# Nanobody mutations at the surface of a DUF1033 protein

The target, a DUF1033 family protein from Bacillaceae: MKQTWTVLTTKSDAEPWWFFEGWERDIVSERKFESRQAALDAFLEEMKALKRQYPESKRKRENTIAFWNPEEISFCEACDDDLQLYHGLVIFEGNKPMDIHEEDIILEVNRTVGQV

The starting binder, a nanobody: QVQLVESGGGLVQAGGSLRLSCAASGRTFSIEAMGWFRQAQGKEREFVATIIWDSRKKYYTNSVKGRFTISRDDATNTVYLQMNSLKPEDTAIYYCAAIVDGGWVFLPSPAGYNYWGQGTQVTVSS

The target site includes a loop bearing Asp13, Glu15 and the aromatic run Trp17, Trp18, Phe19 and Phe20, along with Lys60, Arg61, a stretch from Cys79 to Leu83, and Lys96 and Pro97. Every structure and outcome here is computed, and no binding has been measured.

Each mutant is made from the running best and compared with it. All mutations are in the binder, numbered sequentially rather than by an antibody scheme.

## CDR2 and the far end of CDR3

Can arginine in place of Lys57 be regarded as beneficial for engaging the target?

Prediction: No, it is inconsequential. Arginine keeps the salt bridge to target Asp13 and the contacts with Ala14 and Leu83, giving up Phe20. Either long, positive side chain seems to serve.

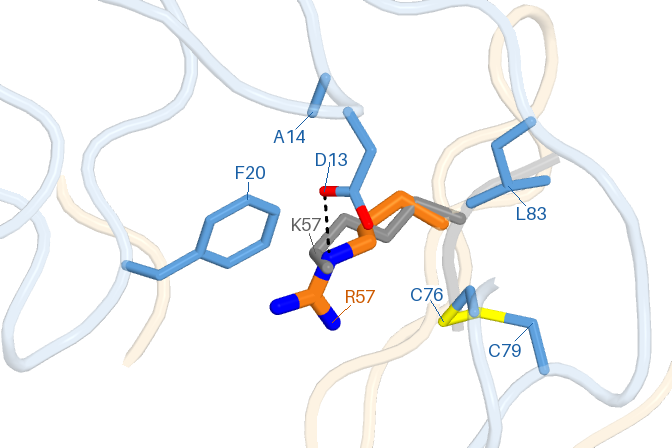
Arginine (orange) in place of Lys57 (gray), with target residues in blue, including Asp13, Ala14, Phe20 and Leu83. Dashes in these pictures mark polar contacts in a single prediction; a bond that most other predictions lack is treated as absent in the text.

How does aspartate in place of Gly112 change affinity?

Prediction: It probably raises it, and this mutant becomes the running best. Neither residue makes lasting contact with the target. Binder Thr50 newly meets target Phe20, and binder Phe106 meets target Pro97, so the effect may be indirect.

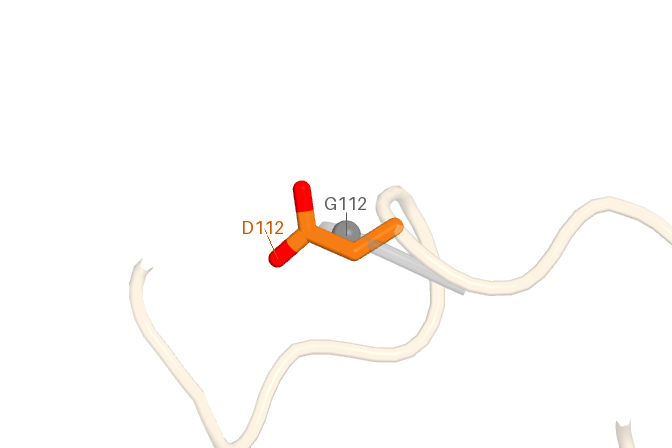
Aspartate in place of Gly112, with no target residue near enough to draw.

## Around the target's Asp81

Is the binder improved by glycine in place of Arg56 together with histidine in place of Tyr59?

Prediction: It appears not; binding worsens sharply. Arg56 forms a salt bridge with target Asp81, hydrogen bonds to the Asp82 backbone and lies against Leu83, whereas glycine only grazes Cys79. Binder Asp54 also loses its salt bridge to target Lys58. Histidine keeps tyrosine's contact with target Phe20, so the missing arginine is the likelier cause, though it is not isolated.

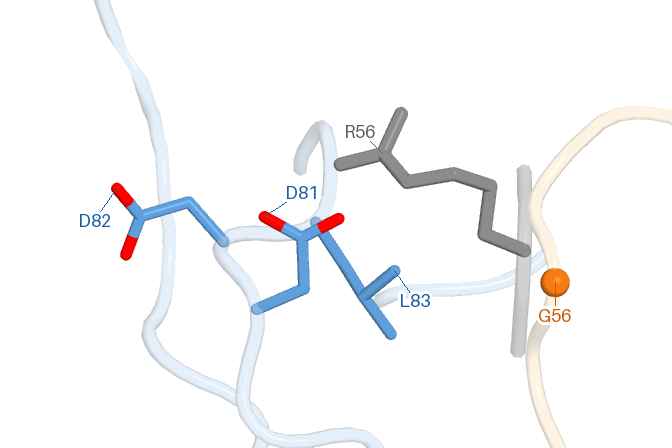
Glycine in place of Arg56, beside target Asp81, Asp82 and Leu83.

Does engagement benefit from aspartate in place of Thr50 with isoleucine in place of Arg56?

Prediction: No, the pair is highly detrimental. Isoleucine touches target Cys79 and Asp81 but cannot supply arginine's charge or hydrogen bond. Aspartate, like threonine, meets target Phe20, putting a charge against a nonpolar ring. Either mutation could contribute.

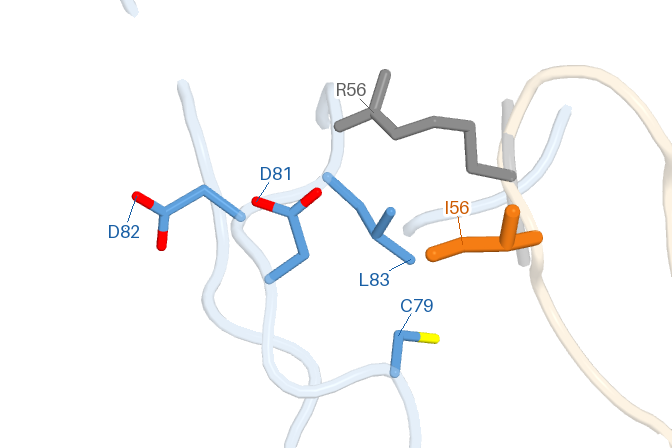
Isoleucine in place of Arg56, near target Cys79, Asp81, Asp82 and Leu83.

How is affinity changed by glycine in place of Arg56 with threonine in place of Val105?

Prediction: It probably falls steeply. The Asp81 salt bridge disappears again. Threonine retains valine's backbone hydrogen bonding to target Phe19, but loses that to Trp17 and the contact with Trp18. Every mutant lacking Arg56 fares badly, suggesting that this acidic patch needs a positive partner.

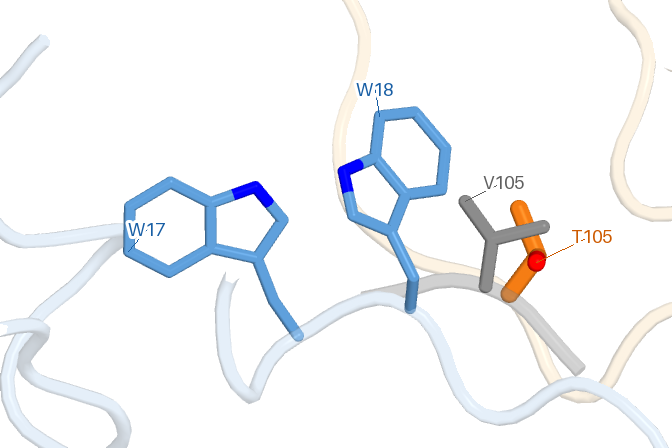
Threonine in place of Val105, beside target Trp17 and Trp18.

## CDR2 and CDR1 near the target's Glu15 and Trp18

Is the binder improved by phenylalanine in place of Trp53?

Prediction: It appears so, and the mutation joins Asp112 in the running best. Neither ring stays in contact with the target, but binder Ser55 gains a hydrogen bond to target Glu15. The smaller ring may let CDR2 settle differently.

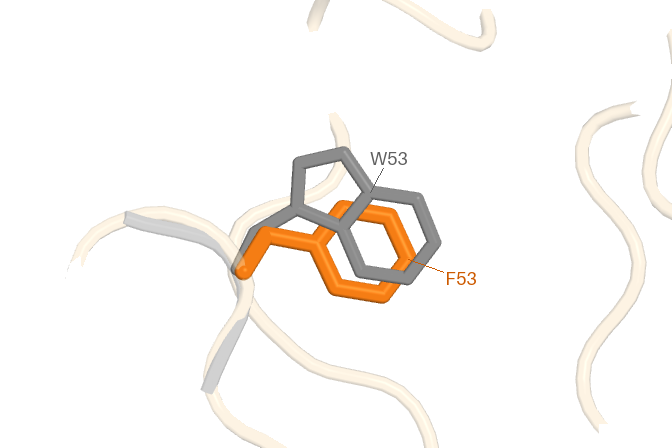
Phenylalanine in place of Trp53, with no target residue close enough to show.

Can phenylalanine in place of Ile52 be regarded as beneficial?

Prediction: No, it is detrimental. Isoleucine rests against target Trp18. Phenylalanine also reaches Ala14 and Phe20, but binder Ala33 loses its own contact with Trp18. The ring may crowd its neighbors, so touching more of the target need not help.

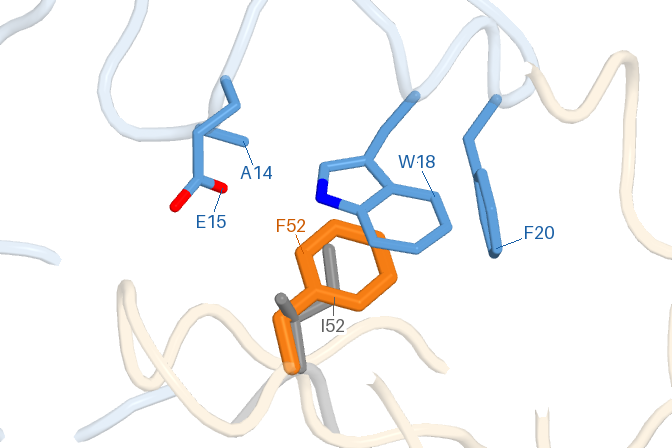
Phenylalanine in place of Ile52, among target Ala14, Glu15, Trp18 and Phe20.

How does tyrosine in place of Ile52 change affinity?

Prediction: It probably lowers it greatly. The binder can no longer be placed reliably on the target, so there are no new contacts to interpret. Plausibly, the hydroxyl adds bulk and polarity where even phenylalanine fits poorly.

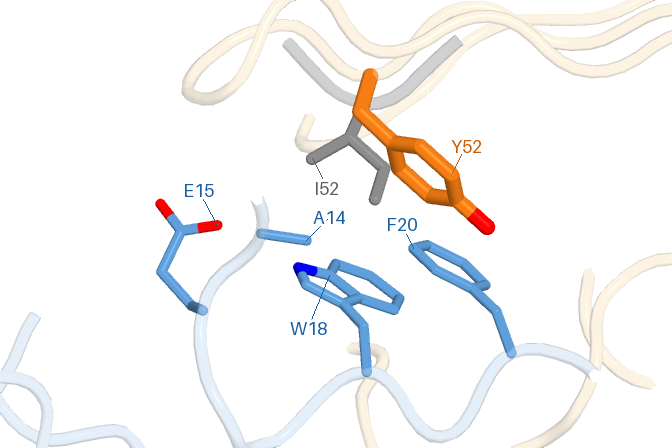
Tyrosine in place of Ile52, with target Ala14, Glu15, Trp18 and Phe20.

Is the binder improved by valine in place of Glu32?

Prediction: It appears not; binding worsens. This CDR1 glutamate lies along target Trp18 and forms a salt bridge with Lys60. Short, uncharged valine only brushes Trp18. Binder Ile99 also loses Trp18, and Ser55 loses target Glu15. Both reach and charge seem useful here.

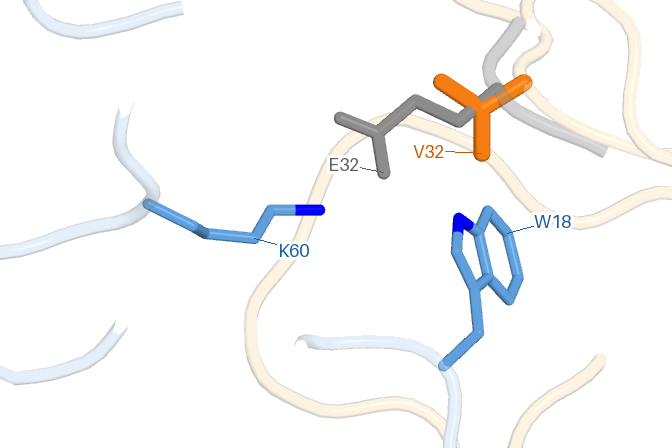
Valine in place of Glu32, near target Trp18 and Lys60.

## CDR3 and CDR2 along the target's aromatic loop

Does engagement benefit from tyrosine in place of Trp104 with threonine in place of Val105?

Prediction: No, the pair is inconsequential. Tryptophan spans target Trp17, Phe19, Arg61 and Pro97 and hydrogen bonds to Asn63 and Thr64; tyrosine engages only Arg61. Threonine loses valine's backbone bonds to target Trp17 and Phe19. Gains elsewhere may compensate, including a salt bridge from binder Asp101 to target Lys60.

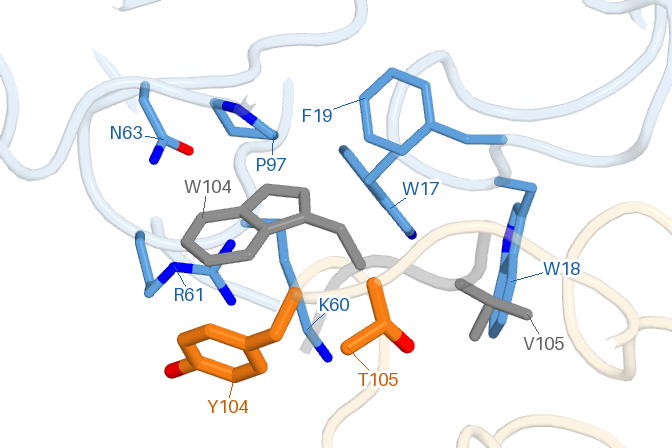
Tyrosine in place of Trp104 and threonine in place of Val105, with target residues including Trp17, Phe19, Arg61 and Pro97.

How is affinity changed by arginine in place of Ile52 with leucine in place of Pro108?

Prediction: It probably drops greatly. The original residues touch target Trp18 and Phe20, respectively, while the mutant has no dependable binding arrangement. A large, charged residue at 52 would fit that position's apparent dislike of bulk, but losing the rigid proline may matter too.

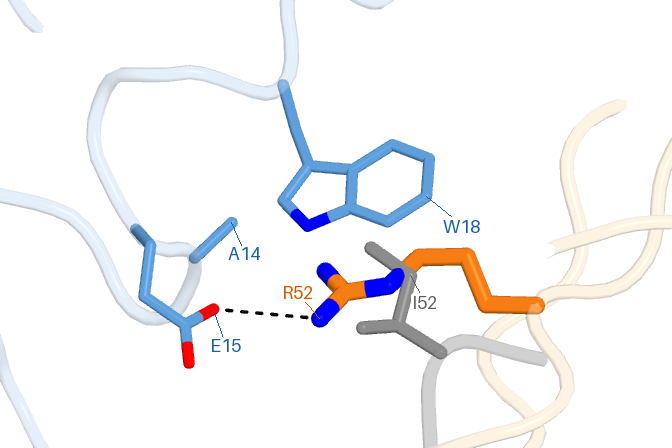
Arginine in place of Ile52, with target Ala14, Glu15 and Trp18.

Is the binder improved by threonine in place of Val105 alone?

Prediction: It appears not; nothing much changes. Similar in shape to valine, threonine keeps the backbone bonds to target Trp17 and Phe19 and the Trp18 contact, while losing Phe20. This points to Gly56 as the main problem in their earlier pairing, although the running best has since changed.

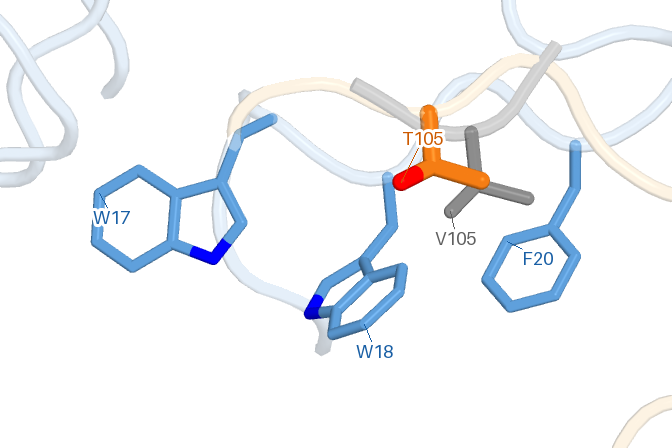
Threonine in place of Val105, beside target Trp17, Trp18 and Phe20.

Can glutamine in place of Ser55 with tyrosine in place of Leu107 be regarded as beneficial?

Prediction: No, the pair is detrimental. Glutamine trades serine's hydrogen bond to target Glu15 for bonds to the Asp13 and Gln84 backbones. Tyrosine keeps leucine's backbone bond to target Phe19 and adds a hydrogen bond to Glu24. However, binder Arg56 loses target Leu83 and binder Lys57 loses target Ala14, which may outweigh the gains. Neither mutation is isolated.

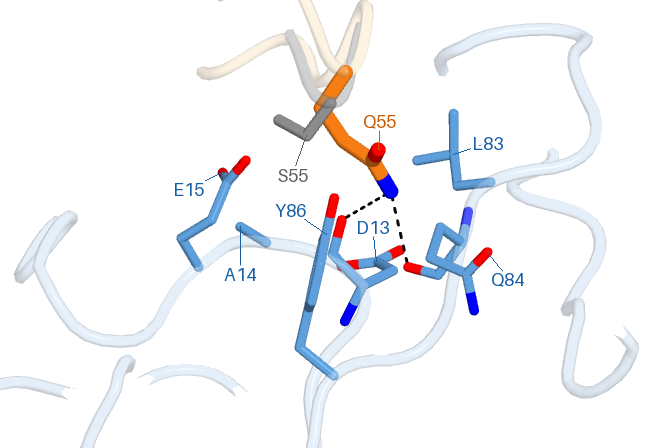
Glutamine in place of Ser55, near target Asp13, Glu15, Gln84 and Tyr86.

How does asparagine in place of Lys57 change affinity?

Prediction: It probably lowers it greatly. Asparagine hydrogen bonds to target Asp13 and still touches Leu83, but the salt bridge and Ala14 contact vanish. Since arginine is tolerated, positive charge and length appear to be what count.

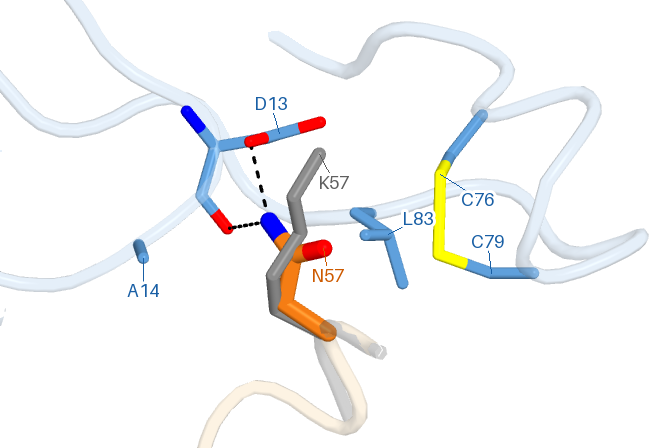
Asparagine in place of Lys57, with target residues including Asp13, Ala14 and Leu83.

Is the binder improved by tyrosine in place of Gly102?

Prediction: It appears not; binding stays about level. Glycine's backbone hydrogen bond to target Lys60 gives way to a glancing contact, perhaps offset as binder Phe106 reaches target Lys96 and binder Leu107 reaches target Phe20. There seems to be room for a large side chain.

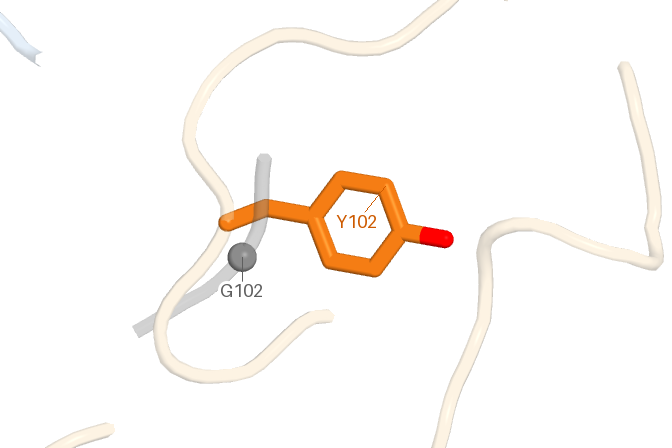
Tyrosine in place of Gly102, with no target residue near enough to draw.

Does engagement benefit from isoleucine in place of Leu107?

Prediction: No, it is inconsequential. The backbone bond to target Phe19 persists, while the side chain moves from Glu21 to Trp18 and Phe20. Elsewhere, gains and losses seem to balance: binder Ile52 picks up target Phe20 as binder Phe47 lets it go.

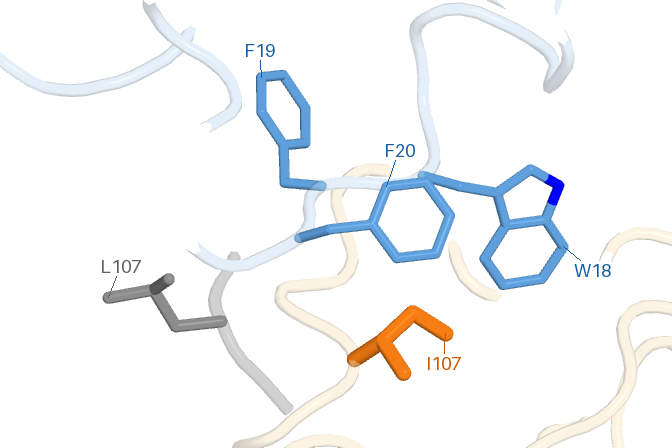
Isoleucine in place of Leu107 beside target Trp18, Phe19 and Phe20, with the old binder overlaid on the new pose.

How is affinity changed by valine in place of Ile99 with arginine in place of Gly102?

Prediction: It probably rises, and both mutations enter the running best. Valine preserves the contact with target Trp18, and arginine the backbone bond to Lys60. Binder Asp101 gains a backbone hydrogen bond to target Arg61, and binder Trp104 reaches target Lys96. CDR3 may sit better, but neither mutation can be credited alone.

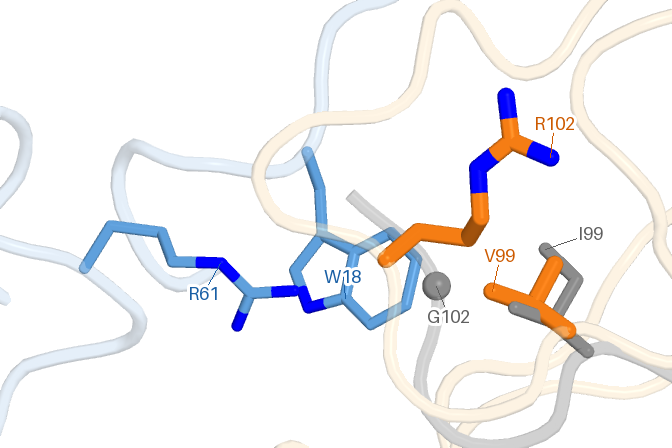
Valine in place of Ile99 and arginine in place of Gly102, with target Trp18 and Arg61.

Is the binder improved by leucine in place of Asp54 with valine in place of Leu107?

Prediction: It appears not; little changes. Leucine forfeits aspartate's salt bridge to target Lys58 but also removes a negative charge near Glu15, effects that may cancel. Valine keeps the Trp18 contact and the backbone bond to Phe19, and adds target Phe20.

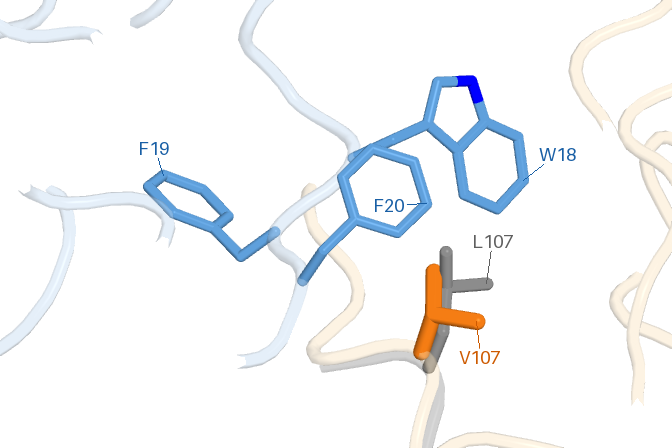
Valine in place of Leu107, beside target Trp18, Phe19 and Phe20.

## What the predictions favor

The best design overall carries Phe53, Val99, Arg102 and Asp112. It has a confidently modelled interface and is predicted to bind far better than the start.

Its sequence: QVQLVESGGGLVQAGGSLRLSCAASGRTFSIEAMGWFRQAQGKEREFVATIIFDSRKKYYTNSVKGRFTISRDDATNTVYLQMNSLKPEDTAIYYCAAVVDRGWVFLPSPADYNYWGQGTQVTVSS

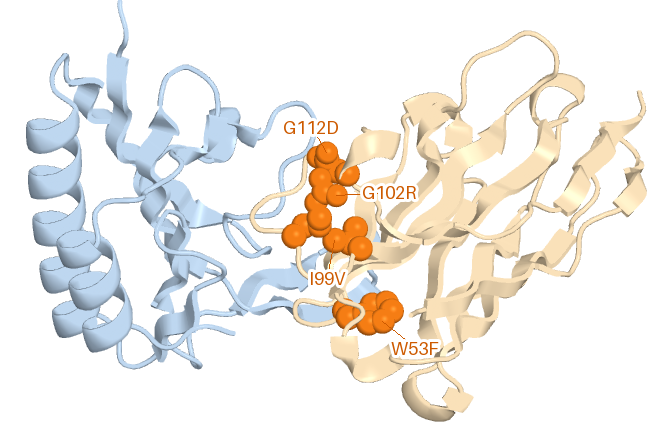
The final complex, with the target pale blue, the binder pale orange and side chains that differ from the start as orange spheres.

The predictions favor nonpolar cover for target Trp18 and Phe20, supplied by binder residues including Ile52, Val99, Phe106 and Pro108. Binder positions 105 and 107 bond to the loop through their backbones, accepting valine or threonine at 105 and branched aliphatic residues at 107. Trp104 covers target Trp17 and Phe19, though tyrosine is tolerated alongside Thr105.

Around this core, the predictions favor complementary charges: binder Arg56 for target Asp81, lysine or arginine at 57 for target Asp13, and binder Glu32 for target Lys60. They disfavor bulky residues at 52 and uncharged replacements at 32, 56 and 57, although 56 changes only in pairs. The predicted gains come from mutations that leave these anchors intact and seem to help neighboring residues meet the target.